The surface this binder covers is a mostly helical face of a CHAT domain-containing protein from Actinomycetes, where exposed aliphatic side chains are bordered by charged residues and loops. The binder is an 85-residue miniprotein that starts with its second and third helices against that face. Every structure here is predicted, and every verdict on binding is inferred from those predictions, with nothing measured.

Target sequence: MATNGIYCLEGEWDADLRKRQSVQPVLQMLESLGMIKFIHRDVATREELEHYLARWERSTYDDYQVLYLATHGDRSTISWSSHNSMTLDGLADALGDTAQGCYVYLGGCSVLASEEDASRFVRKTGAAALCGYRKDVDWIEGAAFELIMLDALANHTGRPKTLFISLMKRHSQLAALYEFVLVTKAEVFSSKK

Starting binder, the first baseline: NDALYYLLRAFQRDISSDDDDEETPEKLEYYAELLVYILKAMRDDDDDDDDDDDDREERFRRRARELLEDIVEVLVEAAEIKRRR

## Mutant 1: R65E+A79S

The takeaway for R65E+A79S is that predicted binding deteriorates sharply, so the baseline stays. Binder R65 lies against target M35 and forms a salt bridge with D151, while binder A79 meets target I140 and E141. The mutant cannot be placed reliably. A glutamate facing D151 is a plausible cause, though the more polar serine may contribute.

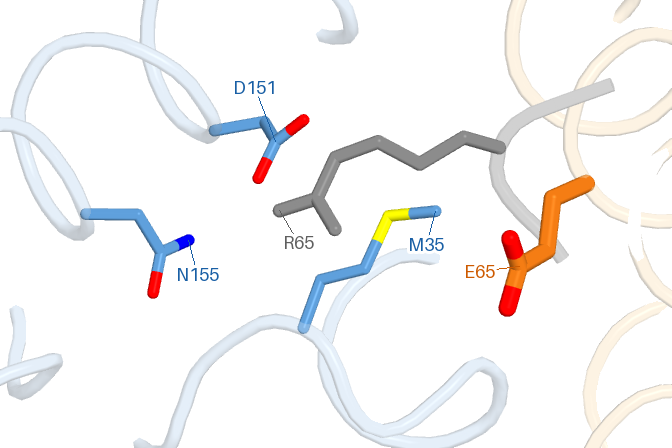
R65E is overlaid on the baseline pose near target M35, D151 and N155, with the old side chain gray, the new one orange and target residues blue. Here and below, any dashes link polar atoms that lie close in one sampled model; the text follows the consensus of the predictions, so the two can differ.

## Mutant 2: E26I+L28K

The change is E26I+L28K, and the modelled hold on the target is far looser. Binder E26 pairs with target R20, and binder L28 rests on target P25 and M29. No credible complex emerges. The substitutions remove a salt bridge and bring a charge to a nonpolar contact, and either could be costly.

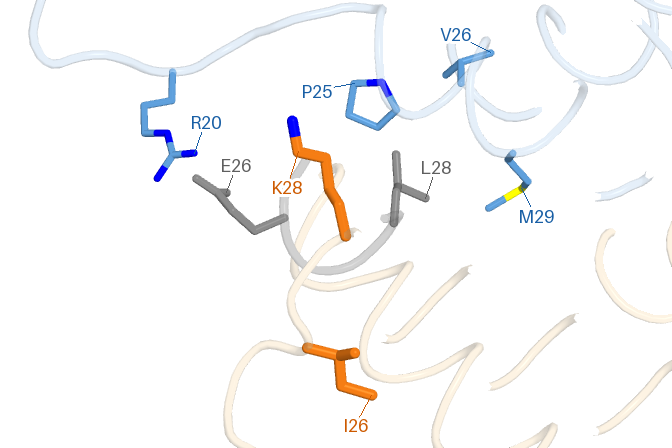
L28K and E26I are overlaid on the baseline pose beside target R20, P25, V26 and M29.

## Mutant 3: D21E+L75H

Next is D21E+L75H, predicted to be a much looser binder than the baseline. Binder D21 touches target I140 near the like-charged D138, and binder L75 covers target I140, A143 and A144. The mutant's position is uncertain. Since D21E keeps its charge, the likelier culprit is a polar imidazole on that hydrophobic patch.

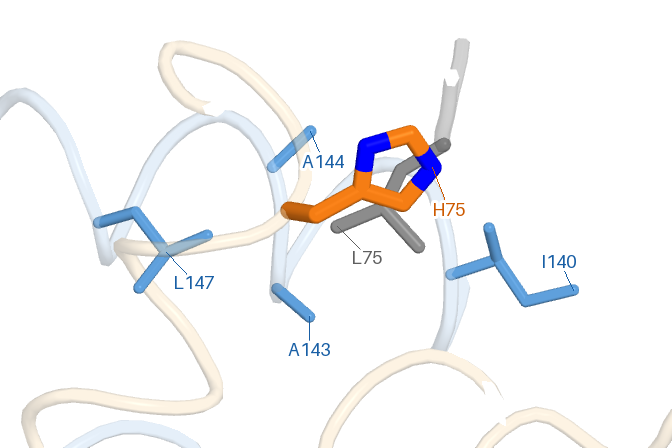
L75H is overlaid on the baseline pose among target I140, A143, A144 and L147.

## Mutant 4: D14S+E69D

With D14S+E69D, the binder is expected to bind about as tightly, and the baseline is kept. Binder position 14, in the first helix, makes no lasting target contact in either form. Shortening the binder's acid at 69 trades a hydrogen bond to target H171 for a salt bridge to R170, apparently an even exchange.

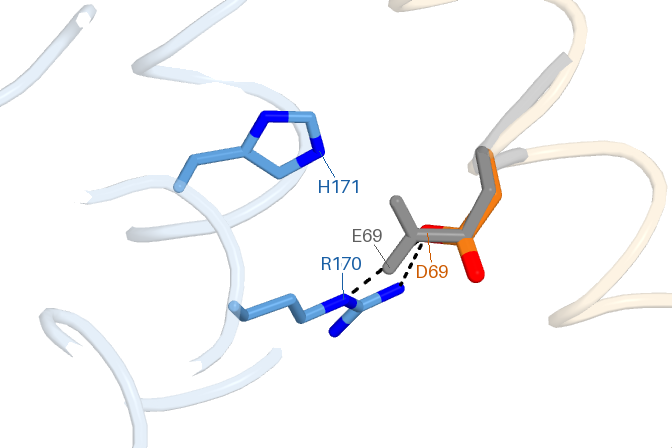
E69D is shown with target R170 and H171.

## Mutant 5: L28I+L68H

For L28I+L68H, the takeaway is a steep decline in predicted binding. Binder L68 sits in the middle of the interface, against target L30, L33, M35, L147 and D151. The mutant has no dependable pose. Histidine probably suits this largely greasy pocket poorly, although branching at binder 28 could also disturb the fit on target P25 and M29.

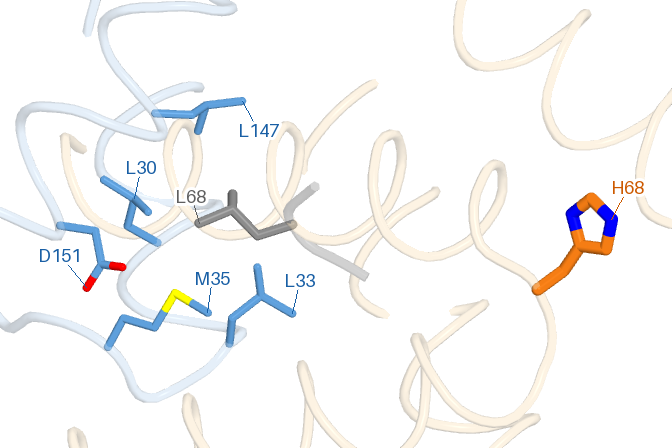
L68H is overlaid on the baseline pose among target L30, L33, M35, L147 and D151.

## Mutant 6: V36L+F60L+E69R

The substitutions are V36L+F60L+E69R, and the computed grip is far weaker. In the baseline, binder V36 fits against target S32 and L33, binder F60 grazes L33, and binder E69 hydrogen-bonds to target H171. Two side chains around L33 change shape as a charge reverses, and without a trustworthy complex their effects cannot be separated.

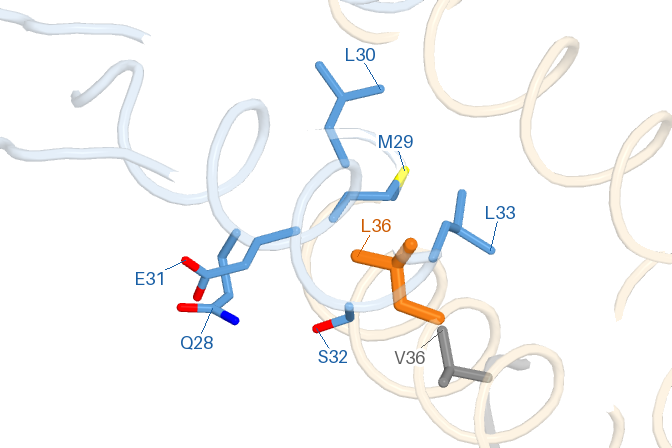
V36L is overlaid on the baseline pose beside target residues Q28 through L33.

## Mutant 7: V36T+L68R+E69R

Here we evaluate V36T+L68R+E69R, predicted to bind far more loosely than the baseline. Again the binder finds no convincing placement. Threonine adds a hydroxyl beside target L33, and arginine at binder 68 brings charge to the pocket lined by target L30, L33 and L147. Burying that charge looks expensive, but neither it nor the reversal at 69 is tested alone.

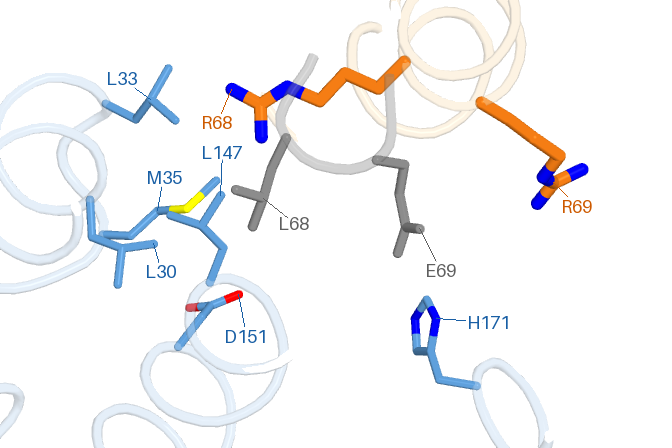
L68R and E69R are overlaid on the baseline pose near target L30, L33, M35, L147, D151 and H171.

## Mutant 8: P25L+E29Q

With P25L+E29Q, the binder is expected to bind more tightly, and this becomes the baseline. The binder's proline only brushes target R20, Q21, S22 and P25, whereas leucine settles onto target P25, W139 and I140. Binder Q29 stays marginal, like the glutamate before it. Nearby, binder D21 gains target W139, and binder E22 lies against target R20 and hydrogen-bonds to its backbone. The added hydrophobic contact probably drives the gain, perhaps helped by removing a proline from the helix.

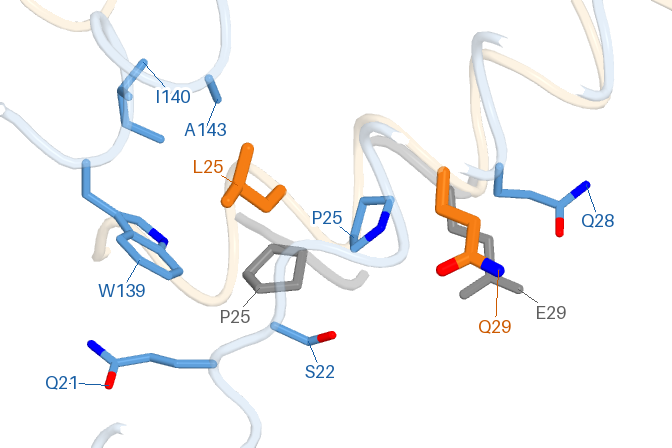
P25L and E29Q are shown with target Q21, S22, P25, Q28, W139, I140 and A143.

## Mutant 9: R65H+E69H+V72W

The takeaway for R65H+E69H+V72W is that predicted binding falls a long way. Binder V72 nestles among target A144, L147 and I148, where tryptophan is probably too bulky. The histidines also replace the binder's partners for target D151 and H171. No reliable complex remains to tell these costs apart.

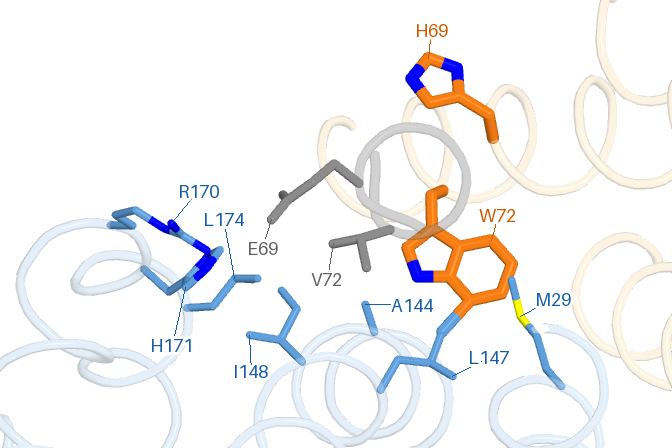
V72W and E69H are shown near target M29, A144, L147, I148, R170, H171 and L174.

## Mutant 10: L68K+V72P

The change is L68K+V72P, and the modelled hold is much looser. Both binder residues normally meet the target's hydrophobic centre, around L147 and I148, and the mutant cannot be positioned with confidence. Lysine brings charge there, while proline likely distorts the third helix. Histidine, arginine and lysine at 68 have all accompanied large losses, suggesting a nonpolar site.

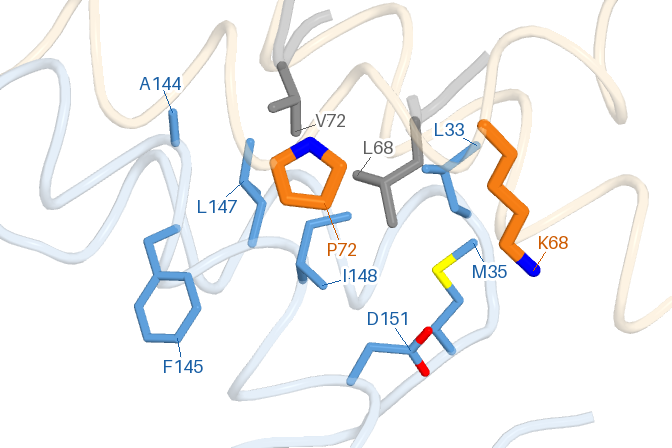
L68K and V72P are overlaid on the baseline pose near target L33, M35, A144, L147, I148 and D151.

## Mutant 11: Q29D+I71L

Now comes Q29D+I71L, predicted to be a tighter binder and adopted as the baseline. Binder I71 touches target M29, while leucine reaches both M29 and L147, bridging two target helices. Binder D29 rests on target P25, which glutamine only skimmed. Elsewhere, binder V36 gains target M29, F60 closes on target L33, and K40 hydrogen-bonds to the backbone of target S32. Binder L68 and V72 give up target M35 and L147, respectively. The interface seems to reseat, and either substitution could be responsible.

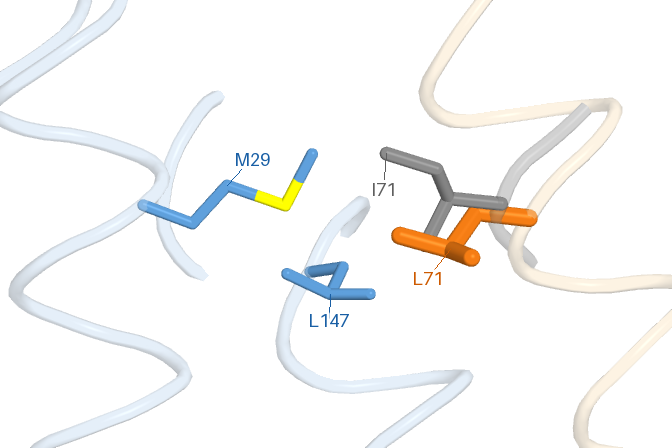
I71L is shown with target M29 and L147.

## Mutant 12: V36I+K40R

With V36I+K40R, the binder is expected to bind less tightly, so both are dropped. Binder R40 preserves the hydrogen bond to the backbone of target S32, and binder I36 keeps S32 and L33 but loses M29. Although binder L28 picks up target M29, binder L68 loses it, L71 leaves target L147, and E22 no longer lies against target R20. The extra bulk may shift the helices out of their close fit.

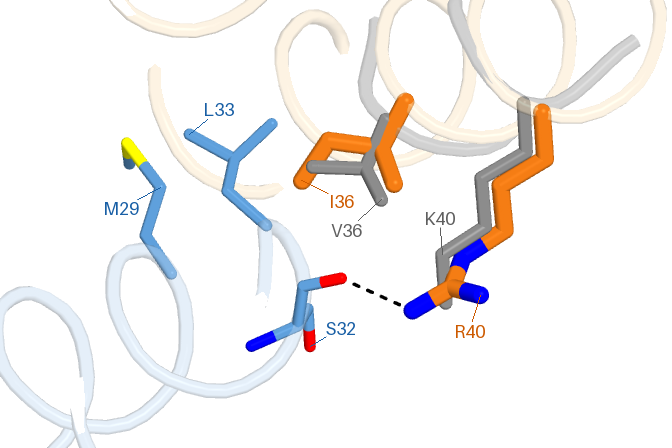
V36I and K40R are shown with target M29, S32 and L33.

## Mutant 13: D20E+E26L

For D20E+E26L, the takeaway is that predicted binding holds steady, and the baseline stands. Binder D20, in a loop, loses a glancing contact with target K19. Binder position 26 merely skims target R20 as either glutamate or leucine. The starting salt bridge is already absent from this baseline, so there is presumably little to lose.

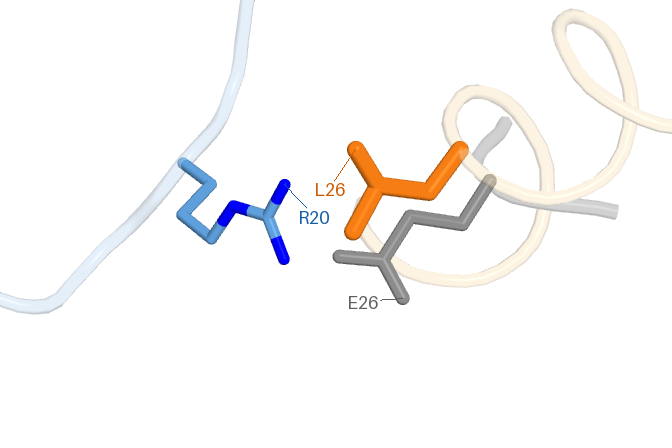
E26L is shown with target R20.

## Mutant 14: T24I+R62E+E69R

The substitutions are T24I+R62E+E69R, and the computed hold is tighter, making this the new baseline. Binder position 24 stays on target I140, now with a fully nonpolar side chain, and binder 62 remains out of contact. Binder R69 abandons the glutamate's links to target R170 and H171, but binder E73 takes over the H171 hydrogen bond. Binder R65 ends up near the like-charged target R170.

Better hydrophobic matching at 24 may help, though the contacts do not fully explain the gain. Evidently E69R can be tolerated, which shifts suspicion onto its companions in mutants 6 and 7.

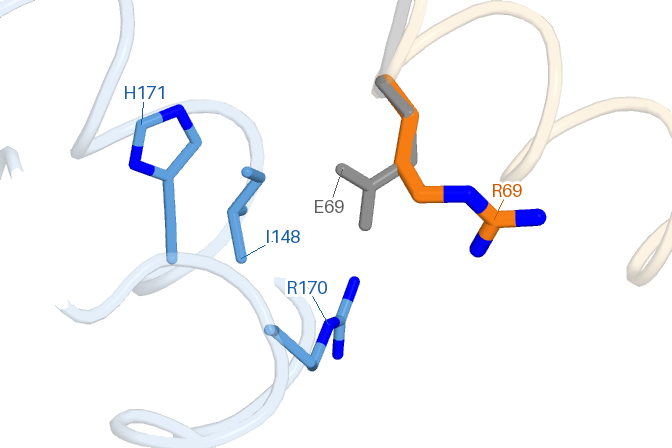
E69R is shown with target I148, R170 and H171.

## Mutant 15: D2R+Y31F+V76L

The mutant D2R+Y31F+V76L is predicted to be a far looser binder than the baseline. Binder positions 2 and 31 make no sustained target contact before or after. Leucine at 76 keeps target L174 and adds E141, and binder V72 gains target H171, but binder L71 loses target L147. The longer side chain may prop the helix away. These modest shifts hardly explain so large a loss, and effects on the binder's own fold are possible.

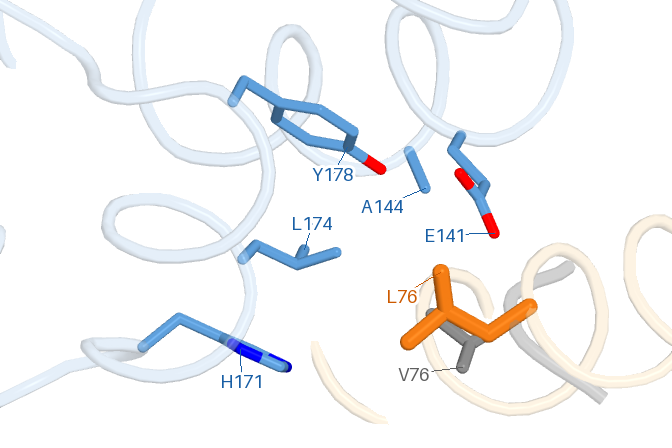
V76L is shown with target E141, A144, H171, L174 and Y178.

## Mutant 16: E22Y+D29Q

With E22Y+D29Q, the binder is expected to bind less tightly, and the baseline stays. Binder E22 lies along target K19 and R20, hydrogen-bonding to the R20 backbone. Tyrosine touches R20 and Q21 but loses that bond. Binder Q29 only grazes target P25 and Q28, though binder L25 regains target P25. Further along, binder V36 loses target M29 and K40 loses its bond to target S32, so the whole second helix may have shifted.

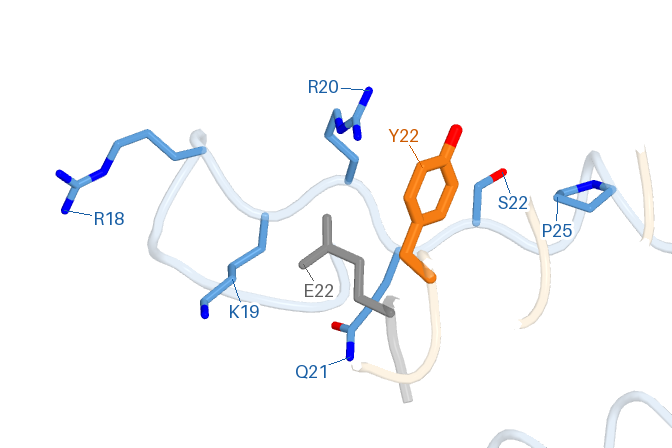
E22Y is shown with target R18, K19, R20, Q21, S22 and P25.

## Mutant 17: Q12K+E22Y

The takeaway for Q12K+E22Y is that predicted binding deteriorates, so neither is kept. Binder position 12 stays clear of the target. Tyrosine covers target K19, R20 and Q21, again without the backbone hydrogen bond. Binder E26 recovers its salt bridge to target R20 and L67 reaches target M29, while binder L71 loses target L147. Both tyrosine mutants fare worse, suggesting that this basic loop prefers glutamate.

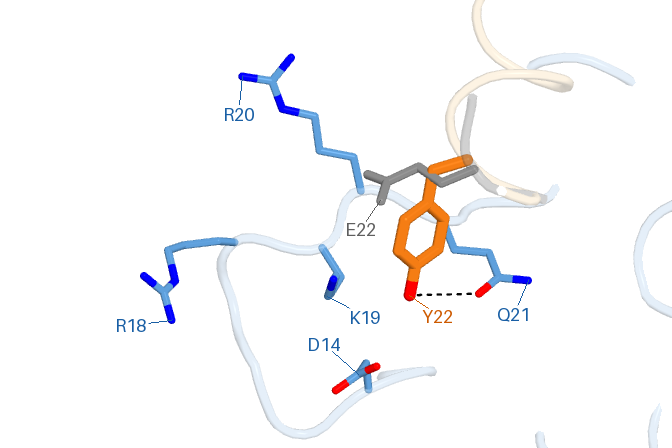
E22Y is shown with target D14, R18, K19, R20 and Q21.

## What the target wants

The best design is mutant 14, carrying T24I+P25L+E29D+R62E+E69R+I71L relative to the start. It has a confidently modelled interface and is predicted to bind far better than the starting binder.

Final sequence: NDALYYLLRAFQRDISSDDDDEEILEKLDYYAELLVYILKAMRDDDDDDDDDDDDREERFRERARELLRDLVEVLVEAAEIKRRR

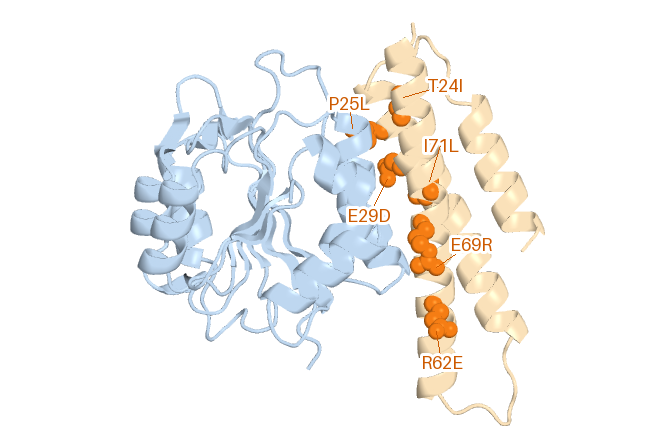
The whole final complex is shown with the target pale blue, the binder pale orange and side chains that differ from the start as orange spheres.

The predictions favor a closely fitted aliphatic core. Binder L68 and L71 cover target M29 and L147, V72 and L75 continue across target A144, I148 and I140, and V76 meets target L174. On the second helix, I24 and L25 suit the patch formed by target W139 and I140, while A32 and V36 fit along target M29 to L33.

Around this core, the favored design keeps polar partners: binder E22 and K40 for the backbone of target R20 and S32, R65 for target D151, E73 for target H171, and R83 for target E141. Binder position 69 accepts either charge, at least in some backgrounds.

The models argue against polar or charged residues at binder 68 and 75, proline or tryptophan at 72, extra bulk at 36 and 76, an acid at 65, and tyrosine at 22. Because every mutant combines substitutions, each of these preferences remains an inference.